# Reading a Predicted Antibody Interface, One Swap at a Time

The target is a DUF3892 domain-containing protein from Chloroflexota, and the binder is an antibody Fv, a heavy-chain variable domain paired with a light-chain one. Every structure and every verdict on binding here is computed; nothing has been measured.

Target: MGTKKLDGLVEAVRYGPDGDIVAVRMYERRGPTYSDSKIISREELVKRLKKGQTIVAGERKMYLASTFQVRFPIRLAGEKGREKLVTTQETPPPHDQLDGVPVF

Starting design: VH: EVKLEESGGGLVQPGGSLKLSCAASGFTFSIDFMSWVRQTPDKRLELVAATWSFGDDTYYPDSVKGRFTISRDRAKNTLYLQMSSLKSEDTAMYYCTRIVIGSPRLEEYWGQGTLVTVSA VL: DIVMTQSQKFMSTSVGDRVTVTCKASQNINYKLAWYQQKPGQSPKGLIYSASNRYSGVPDRFIGSGSGTDFTLTISNVQSGDLAEYFCQQRYNDLLTFGAGTKLELK

Predicted starting complex, target first:
């Protein structure tokens, strides 16, 4: 039972032409509630993950106010200084990969 | 078999217009960065238009902005380049390209090119 | 615009040698650099993306490295089929600007 609060939920992702993420659209925890979604750069997302924030991929349930369906944890994997943003537990790919997250 | 085929090149006078087409076949629909890249007679490469397979964003360098328009027909899986107010500097081989994102590795495809000659 | 500079227009080499092609970006582009090979009469072919990731089918002797502003493509054990022109390209933004190219020739 995840009693640990989620710090953020990524609902959509934008990739760049090199295959890595440029930005995500995510909700942020603000005390007992969550903000409206906003655009977060790759750099900021990585910074938050390195600070130990719990950020997941998922979706907001339509017509169920402030209800989220969590799908996958988002983690950093791979070589220090060239870490990739992934949702898989397998060997990370050569570029960021948030499988199943819609693009915007 | 993945294939990109350009067409519509030819000889045109300065100030004229031309529309290039790029037919794509064998692609599994995914996240693609699609572009037109030209190679001038001195062998220099320049992206002249780009768009994503999703959304409506387009990208142009200053050298062609306002004169070139990229578009596509998703039903026909065809990418277009509308060129207007053509100049001698636009003489080049025009390539259609795609960078395919969403697989474990990137894939990149280029057509064989179509020649545009702008000459009086 | 991001300017990509390849300071050597021509480089001479022999089969079996190791050669290094350089590329410099006018600003920090992180790892967002690609390398292309173009043989006479052919379209450009992608070799490397994100500075060091080989495309499928590219031999291990093609090694990309660098980050920030300074990048290299090293070709070990040069073969006659490697005699081509090599271009770098930034992918930091969606305009994908190219270097002017470096032509690799036999001595």
């Amino acid at each position: 039972m995840g009693t640990k609060k989620l710090d953020g939920l990524v609902e959509a992702v934008r990739y760049g032409p090199d295959g890595d993420i440029v930005a995500v659209r995510m909700y942020e925890r603000r005390g007992p509630t969550y903000s409206d979604s906003k655009i977060i750069s790759r750099e900021e997302l990585v910074k938050r993950l390195k600070k130990g924030q719990t950020i997941v991929a998922g979706e907001r349930k339509m017509y169920l106010a402030s209800t989220f369906q969590v799908r996958f944890p988002i983690r950093l994997a791979g070589e220090k200084g060239r870490e990739k943003l992934v949702t898989t537990q397998e060997t990370p790919p050569p570029h960021d990969q948030l499988d199943g997250v819609p693009v915007f | 078999e993945v294939k990109l085929e350009e067409s519509g090149g030819g000889l045109v006078q300065p100030g004229g217009s031309l529309k290039l087409s790029c037919a794509a076949s064998g692609f599994t629909f995914s996240i693609d960065f699609m572009s037109w890249v030209r190679q001038t007679p001195d062998k220099r490469l320049e992206l002249v238009a780009a768009t994503w397979s999703f959304g409506d964003d387009t990208y142009y360098p200053d050298s062609v902005k306002g004169r070139f328009t990229i578009s596509r027909d998703r039903a026909k899986n065809t990418l277009y380049l509308q060129m207007s107010s053509l100049k001698s500097e636009d003489t080049a081989m025009y390539y259609c390209t795609r960078i395919v994102i969403g697989s474990p590795r990137l894939e990149e495809y280029w057509g064989q090119g179509t020649l545009v000659t702008v000459s009086a | 615009d991001i300017v990509m500079t390849q300071s050597q227009k021509f480089m001479s080499t022999s089969v079996g040698d190791r050669v290094t092609v350089t590329c410099k970006a006018s600003q920090n582009i992180n790892y967002k650099l690609a390398w292309y090979q173009q043989k006479p009469g052919q379209s450009p072919k992608g070799l490397i993306y994100s500075a060091s990731n080989r495309y499928s089918g590219v031999p291990d002797r093609f090694i990309g490295s660098g980050s920030g502003t300074d990048f290299t493509l090293t070709i070990s054990n040069v073969q006659s089929g490697d005699l081509a022109e090599y271009f770098c390209q930034q992918r930091y933004n969606d305009l994908l600007t190219f270097g002017a190219g470096t032509k690799l020739e036999l001595k």

Residues are numbered sequentially along each chain, not by an antibody scheme.

The starting design sits over several loops of the target. Heavy-chain W52 packs on target Y15, G16 and P17, F33 on P17, and I101 on Y15 and G19. Heavy-chain I31 and F54 cover the target's C-terminal end at V103 and F104, while D57 forms a salt bridge with target R14. Light-chain K32 and R91 sit at target D18, K32 through a salt bridge. Light-chain Y31, S50 and S52 meet target R82 and its neighbor G81, and N53 reaches P94. Heavy-chain L106 packs on D18, G19 and H95.

Each variant below is built on the reference, the best design so far, and replaces it only if its predicted binding is better.

## Heavy-chain I31F/I99L/I101P with light-chain K32Y

Combining heavy-chain I31F/I99L/I101P with light-chain K32Y brings a large predicted loss, so the reference stays. In the reference, I31 packs on target V103, I101 packs on Y15 and G19, and K32 pairs with D18, while I99 makes only slight contact with P17. The variant's predicted complex is too uncertain to read new contacts from, and nothing shows which of the four swaps does the harm.

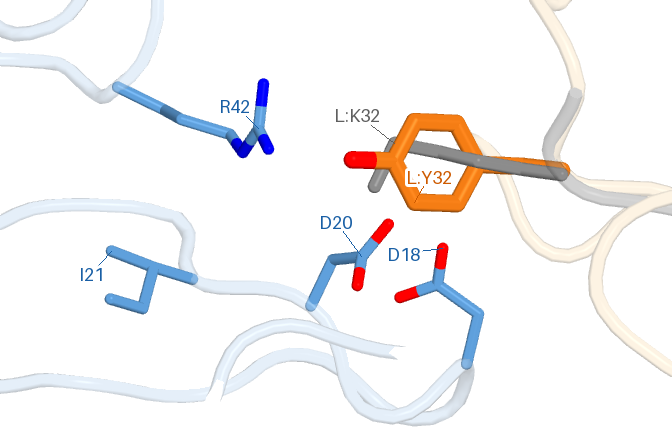
Light-chain K32Y laid onto the earlier design's pose, with the old side chain gray, the new one orange and target D18, D20, I21 and R42 blue. Dashes in these pictures mark polar contacts in a single prediction; the discussion ignores those that don't recur across predictions.

## Heavy-chain I99H with light-chain Y31F/Y49R/L96M

Heavy-chain I99H with light-chain Y31F/Y49R/L96M is another large predicted loss, and the reference is kept. Light-chain Y31 starts with a side-chain hydrogen bond to the backbone of target G81 and packing on R82. F31 keeps the ring but has no hydroxyl, so losing that bond may contribute. L96 packs on P17; I99 and Y49 touch the target only lightly. No reliable pose shows what replaces these contacts.

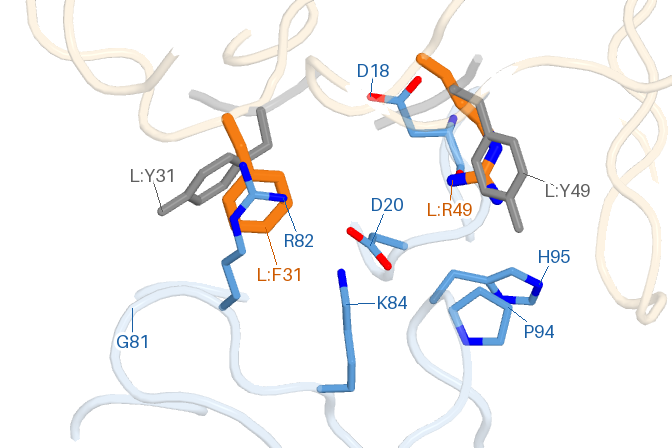
Light-chain Y31F and Y49R near target D18, D20, G81, R82, K84, P94 and H95.

## Heavy-chain F54L/I99N

The heavy-chain pair F54L/I99N gives a predicted loss, and the reference does not change. F54 packs on target V103 and F104; the smaller L54 keeps only V103. N99 does more than I99 did, packing on P17 and hydrogen-bonding to its backbone. Elsewhere, W52 moves its packing from P17 to R14, and light-chain R91 loses its hydrogen bond to the backbone of P17. The reduced cover at the C-terminal end may outweigh the gain at P17, though the pair cannot be separated.

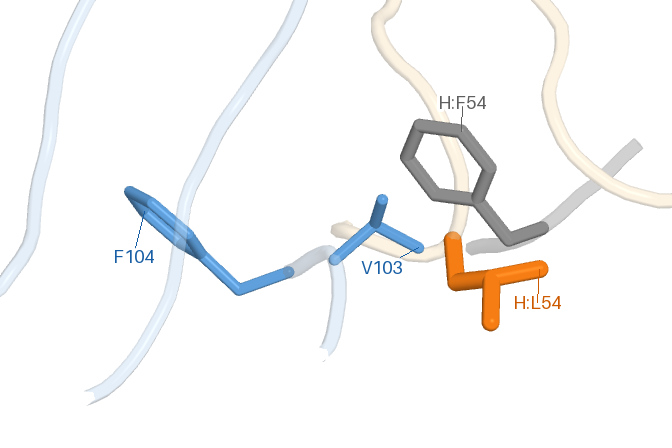
Heavy-chain F54L beside target V103 and F104.

## Heavy-chain L106P with light-chain S52T

Heavy-chain L106P with light-chain S52T is a large predicted loss; the reference holds. L106 packs on target D18, G19 and H95, and S52 hydrogen-bonds to R82. T52 still has a hydroxyl, whereas P106 is a different shape from leucine. With no dependable pose for the variant, the contacts cannot say which swap matters.

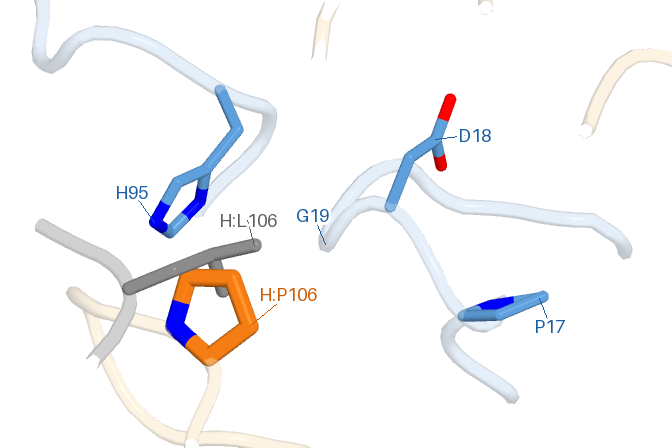
Heavy-chain L106P near target P17, D18, G19 and H95.

## Heavy-chain I31T with light-chain Y31L

Heavy-chain I31T with light-chain Y31L produces a predicted loss, so neither swap is carried forward. Note that the two positions share a number but sit on different chains. Heavy-chain I31 packs on target V103, where T31 makes only glancing contact. Light-chain L31 still packs on R82 but no longer hydrogen-bonds to the backbone of G81. Leucine has no polar group to make that bond, which probably contributes to the loss.

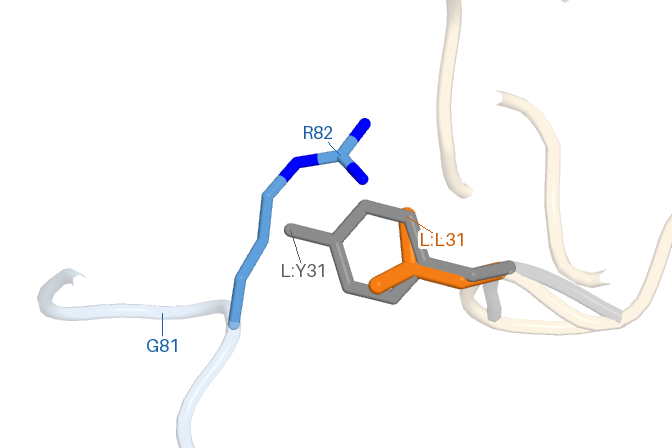
Light-chain Y31L beside target G81 and R82.

## Heavy-chain D57E with light-chain S50D

Heavy-chain D57E with light-chain S50D yields a large predicted loss, leaving the reference in place. D57 forms the salt bridge with target R14. E57 has the same charge but a longer side chain, which may suit that site less well. S50 uses its backbone to hydrogen-bond to R82, and D50 adds a negative charge there. The variant has no trustworthy pose, so the two effects remain tangled.

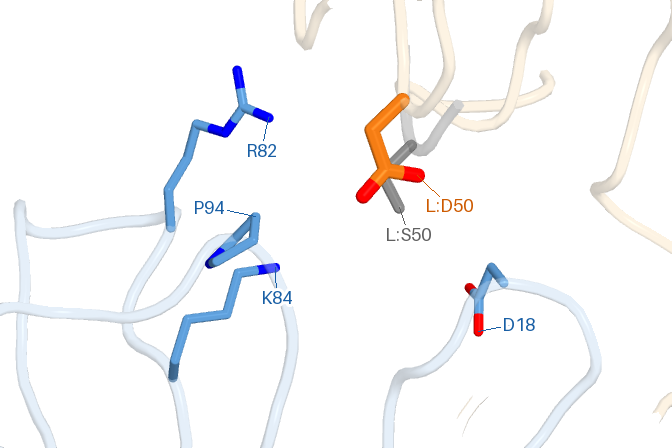
Light-chain S50D near target D18, R82, K84 and P94.

## Heavy-chain F54Y/I101Y/P104L with light-chain Y49N

Heavy-chain F54Y/I101Y/P104L with light-chain Y49N is predicted to bind far worse, a large loss, and the reference remains. F54 packs on target V103 and F104, I101 on Y15 and G19, and the backbone of P104 hydrogen-bonds to H95. Light-chain Y49 has only slight contact with D18, P94 and H95. Tyrosine is much bulkier than isoleucine at 101, so crowding is possible, but the variant's pose is too uncertain to confirm it.

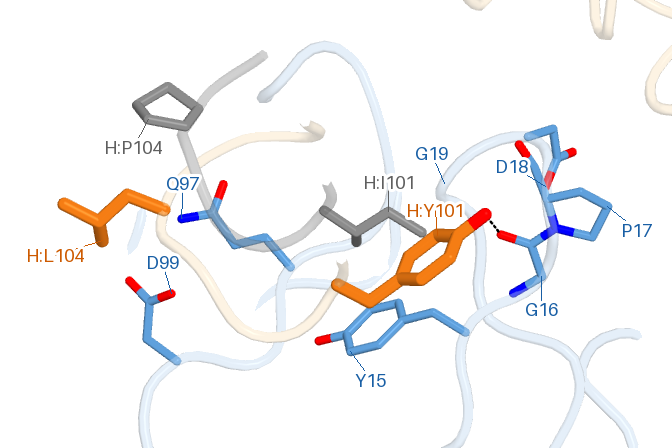
Heavy-chain I101Y and P104L near target Y15, G16, P17, D18, G19, Q97 and D99.

## Heavy-chain F54Y with light-chain S50N

Heavy-chain F54Y with light-chain S50N also shows a large predicted loss. The reference is unchanged. Y54 would place a hydroxyl where F54 packs against nonpolar V103 and F104, a plausible mismatch in polarity. On the light chain, N50 is larger than the serine whose backbone hydrogen-bonds to target R82. Again, no pose is firm enough to divide the blame.

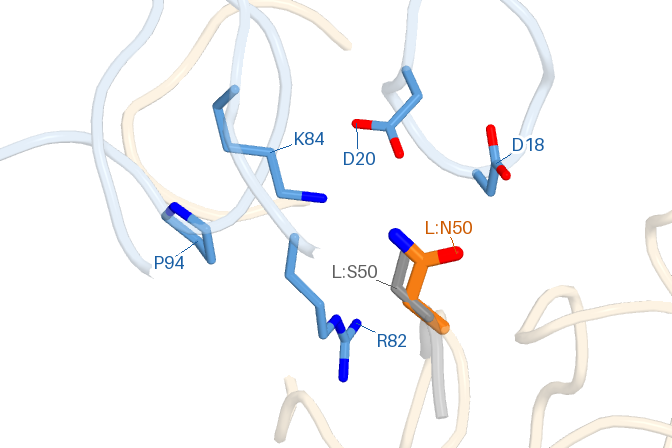
Light-chain S50N near target D18, D20, R82, K84 and P94.

## Heavy-chain I31L/P104Q

The heavy-chain pair I31L/P104Q results in a predicted loss, and the reference stands. L31 packs on target Y15 as well as V103, one more residue than I31 reached. Q104 loses the backbone hydrogen bond to H95 and only brushes P94, H95 and Q97, although neighboring S103 gains a backbone hydrogen bond to Q97. With gains and losses this mixed, the contacts do not clearly explain the outcome.

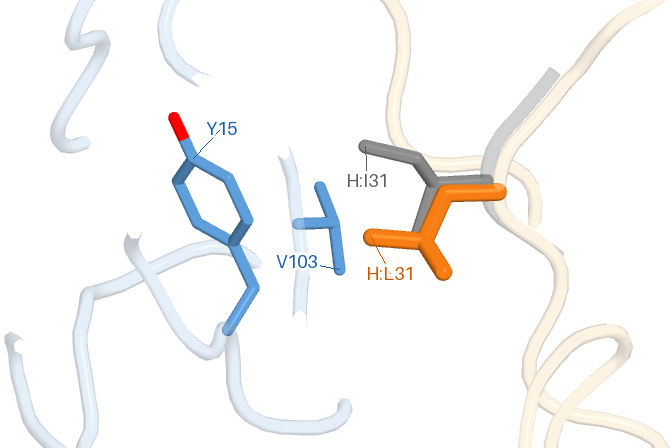
Heavy-chain I31L beside target Y15 and V103.

## Heavy-chain P104L with light-chain N93F

Heavy-chain P104L with light-chain N93F is a predicted loss, so the reference carries on. L104 gives up the backbone hydrogen bond to target H95 and makes only light contact with P94, H95 and Q97. N93 began with a slight touch on P17, and F93 has no steady contact at all. Light-chain Y31 does gain a hydrogen bond to D20. One inference is that the larger nonpolar side chains find little surface to cover here.

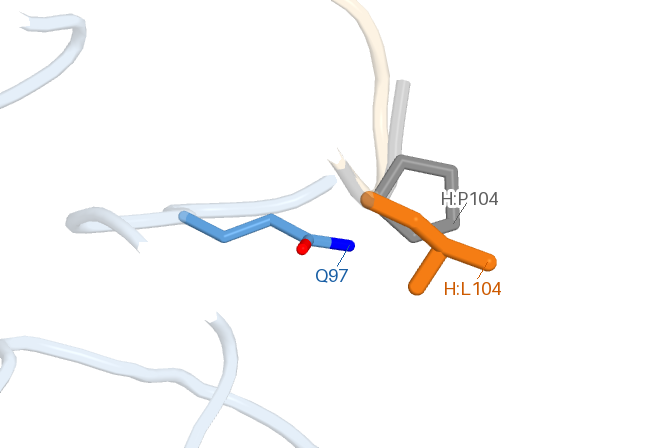
Heavy-chain P104L beside target Q97.

## Heavy-chain F29S with light-chain K32Y

Heavy-chain F29S with light-chain K32Y brings a predicted gain, and both swaps enter the reference. Light-chain K32 had packed on target D18 and paired with its charge. Y32 gives up the salt bridge but packs on D18 and D20 and hydrogen-bonds to D20. Light-chain Y31 now hydrogen-bonds to D20 and K84. Tyrosine's ring and hydroxyl together may suit this patch, but heavy-chain position 29, which has no steady contact before or after, cannot be ruled out as a contributor.

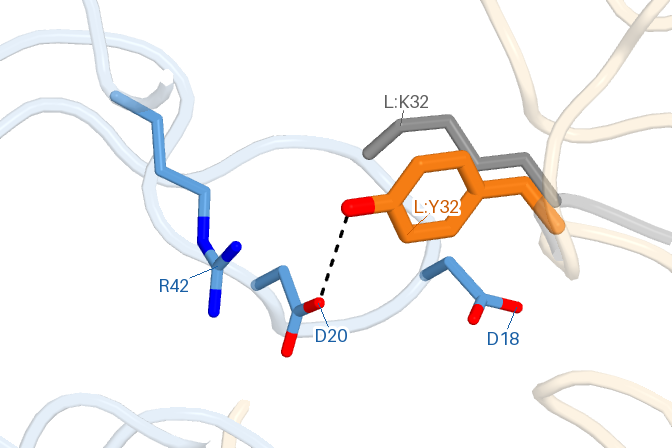
Light-chain K32Y near target D18, D20 and R42.

## Heavy-chain D57F with light-chain Y32F/L33Y/S50N

Heavy-chain D57F with light-chain Y32F/L33Y/S50N is a large predicted loss against the new reference, which stays. F57 has no charge with which to keep the salt bridge to target R14, a likely part of the problem. F32 also lacks the hydroxyl that Y32 uses at D20. S50 now hydrogen-bonds to D18 through both backbone and side chain, and L33 only grazes D18. The uncertain pose leaves all four swaps under suspicion.

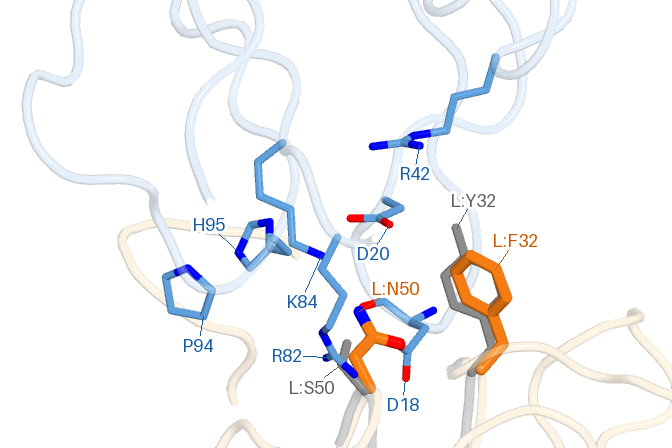
Light-chain S50N and Y32F laid onto the earlier design's pose near target D18, D20, R42, R82, K84, P94 and H95.

## Heavy-chain G102L/S103Y

The heavy-chain pair G102L/S103Y causes a large predicted loss and is not kept. Yet L102 retains the backbone hydrogen bond to target H95 that G102 made. At 103, serine's hydrogen bond to Q97 gives way to tyrosine packing on the same residue, and I99 gains packing on P17. Both new side chains are much larger, so crowding is possible, but the listed contacts do not account for so large a drop.

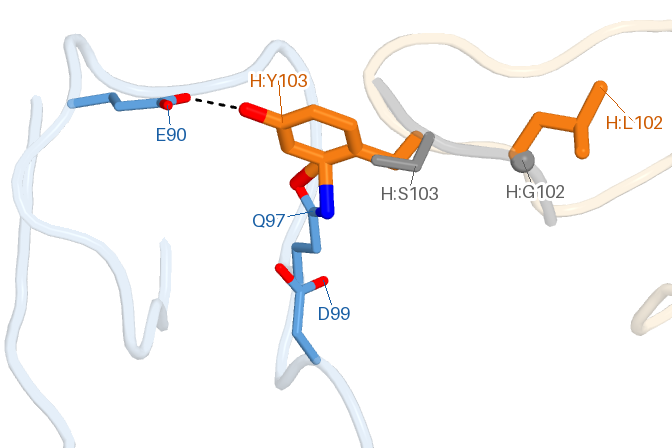
Heavy-chain S103Y and G102L near target E90, Q97 and D99.

## Heavy-chain I99S/R105G

Heavy-chain I99S/R105G is a large predicted loss, and the reference persists. Neither original residue does much at the interface: I99 lightly touches target P17, and R105 lightly touches P94 and H95. S99 is smaller and polar, while G105 removes a long charged side chain altogether. Such slight contacts do not explain the size of the loss, and the variant has no reliable pose to help.

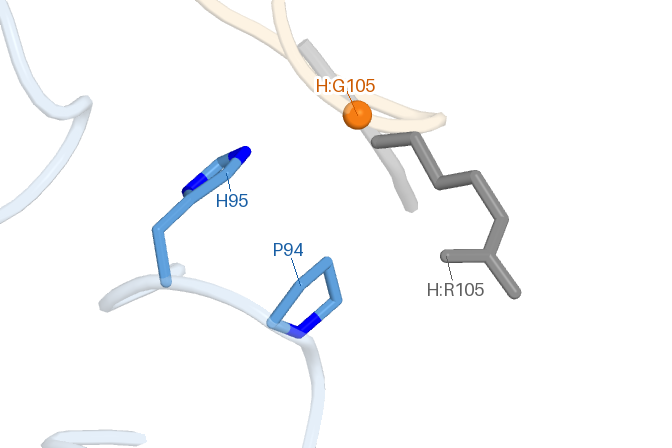
Heavy-chain R105G beside target P94 and H95.

## Heavy-chain I99F/P104A with light-chain N53H/L96R

Heavy-chain I99F/P104A with light-chain N53H/L96R gives a large predicted loss; the reference is retained. Light-chain L96 packs on target P17, and R96 would put a charge into that nonpolar contact, a plausible source of trouble. P104 contributes backbone hydrogen bonds to H95 and Q97, and N53 hydrogen-bonds to the backbone of P94. Without a dependable pose, the fate of each contact is unknown.

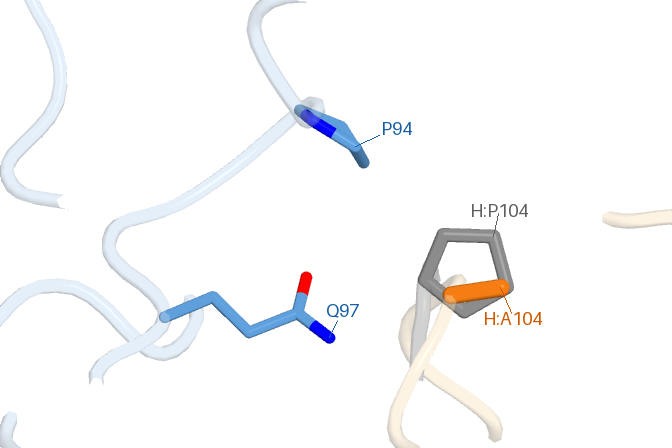
Heavy-chain P104A beside target P94 and Q97.

## Heavy-chain F54L/I99N/P104Q/L106V

The heavy-chain set F54L/I99N/P104Q/L106V delivers a predicted gain, and all four swaps join the reference. N99 packs on target P17 and hydrogen-bonds to its backbone, where I99 barely reached. L54 packs on F104 instead of V103. Q104 loses its backbone hydrogen bonds to H95 and Q97, and V106 makes lighter contact than L106. W52 shifts from Y15, G16 and P17 to R14, which D57 now packs on too. N99's polar side chain may help, but F54L/I99N lost earlier on a different reference, so the benefit seems to depend on context.

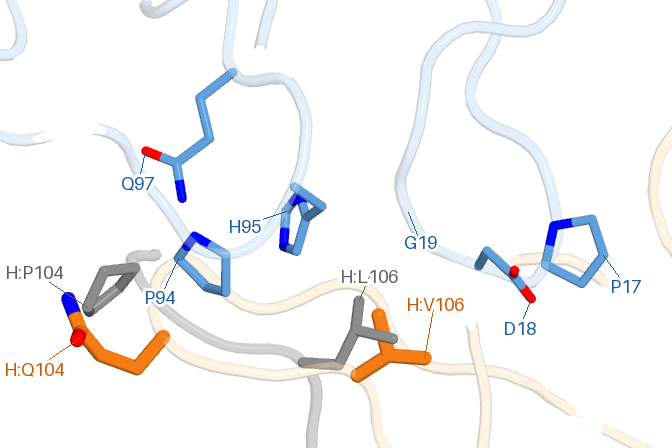
Heavy-chain L106V and P104Q near target P17, D18, G19, P94, H95 and Q97.

## Heavy-chain F33A/W52D/D57W with light-chain S50R

Heavy-chain F33A/W52D/D57W with light-chain S50R is a large predicted loss, and the reference survives intact. A33 barely touches target P17, which F33 packed on. D52 and W57 both still pack on R14, but the salt bridge from D57 is gone, a probable cost of replacing a charged residue with a neutral one. R50 gains contacts with D18, P94 and H95, yet brings its positive charge close to K84. L54 also loses its packing on F104.

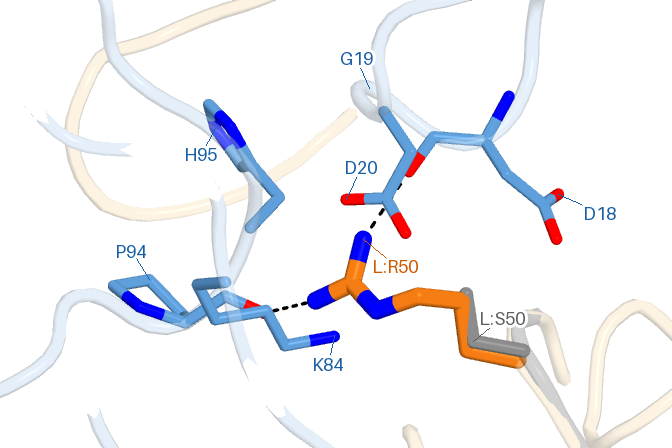
Light-chain S50R near target D18, G19, D20, K84, P94 and H95.

## Heavy-chain L54D/N99Y/Q104P/V106L

Heavy-chain L54D/N99Y/Q104P/V106L is predicted to be a large loss, so the reference is unchanged. Two of these swaps, Q104P and V106L, restore starting residues. L54 packs on target F104, and D54 would set a charge against that nonpolar ring, a likely mismatch. Y99 replaces the asparagine that hydrogen-bonds to the backbone of P17. The new pose is not dependable, so the four effects cannot be separated.

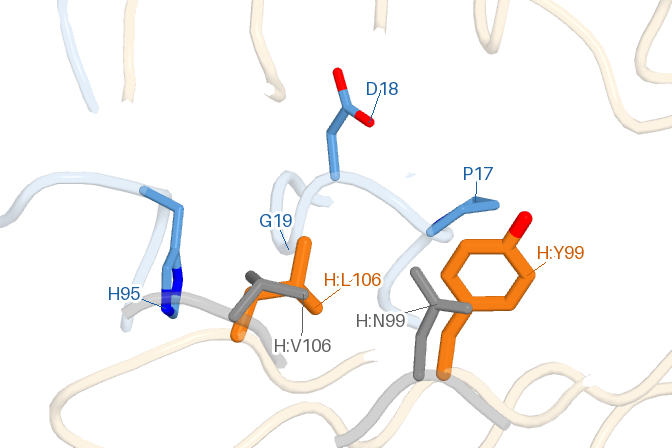
Heavy-chain V106L and N99Y near target P17, D18, G19 and H95.

## The best design

The overall best is the reference that carries heavy-chain F29S/F54L/I99N/P104Q/L106V and light-chain K32Y. It shows a large predicted gain over the starting design, with a confident predicted interface.

Final design: VH: EVKLEESGGGLVQPGGSLKLSCAASGFTSSIDFMSWVRQTPDKRLELVAATWSLGDDTYYPDSVKGRFTISRDRAKNTLYLQMSSLKSEDTAMYYCTRNVIGSQRVEEYWGQGTLVTVSA VL: DIVMTQSQKFMSTSVGDRVTVTCKASQNINYYLAWYQQKPGQSPKGLIYSASNRYSGVPDRFIGSGSGTDFTLTISNVQSGDLAEYFCQQRYNDLLTFGAGTKLELK

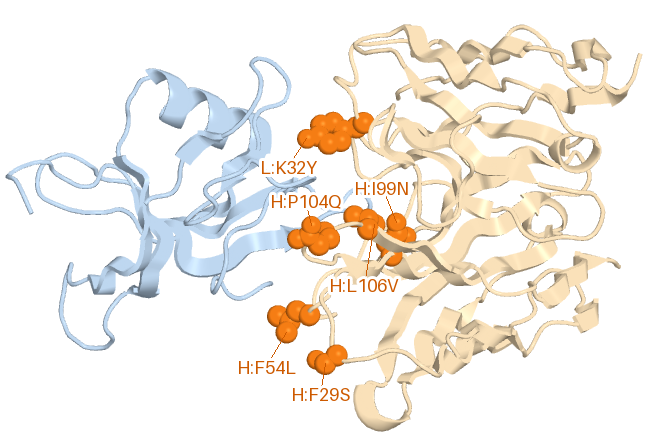
The whole final complex, with the target pale blue, the binder pale orange and the side chains that differ from the start shown as orange spheres.

## What this target wants from a binder

The predictions favor a negative charge facing target R14. Heavy-chain D57 supplies it, and every variant replacing D57, whether with E, F or W, is a large predicted loss, though always alongside other swaps.

Near target D18, D20 and R82, they favor light-chain tyrosines that offer both a ring and a hydroxyl. Y31 fares worse as F or L, and Y32 belongs to a winning pair, though it also appears in a losing combination. Light-chain 50 appears best left as a small serine: D, N and R all occur only in losing variants.

At target P17, heavy-chain N99 combines packing with a hydrogen bond to the backbone, but it wins in one setting and loses in another. Heavy-chain F33 and light-chain L96 add nonpolar cover there.

The C-terminal end, V103 and F104, calls for nonpolar side chains: heavy-chain I31, with F or L at 54. Y and D at 54 appear only in losses. At heavy-chain 104 and 106, Q and V succeed together, but no variant tests either alone.

What the predictions advise against is charge or extra polarity on the nonpolar patches, loss of the partner for R14, and bulky swaps at heavy-chain 101 to 103. Because most variants change several residues at once, these remain leanings to test, preferably one swap at a time.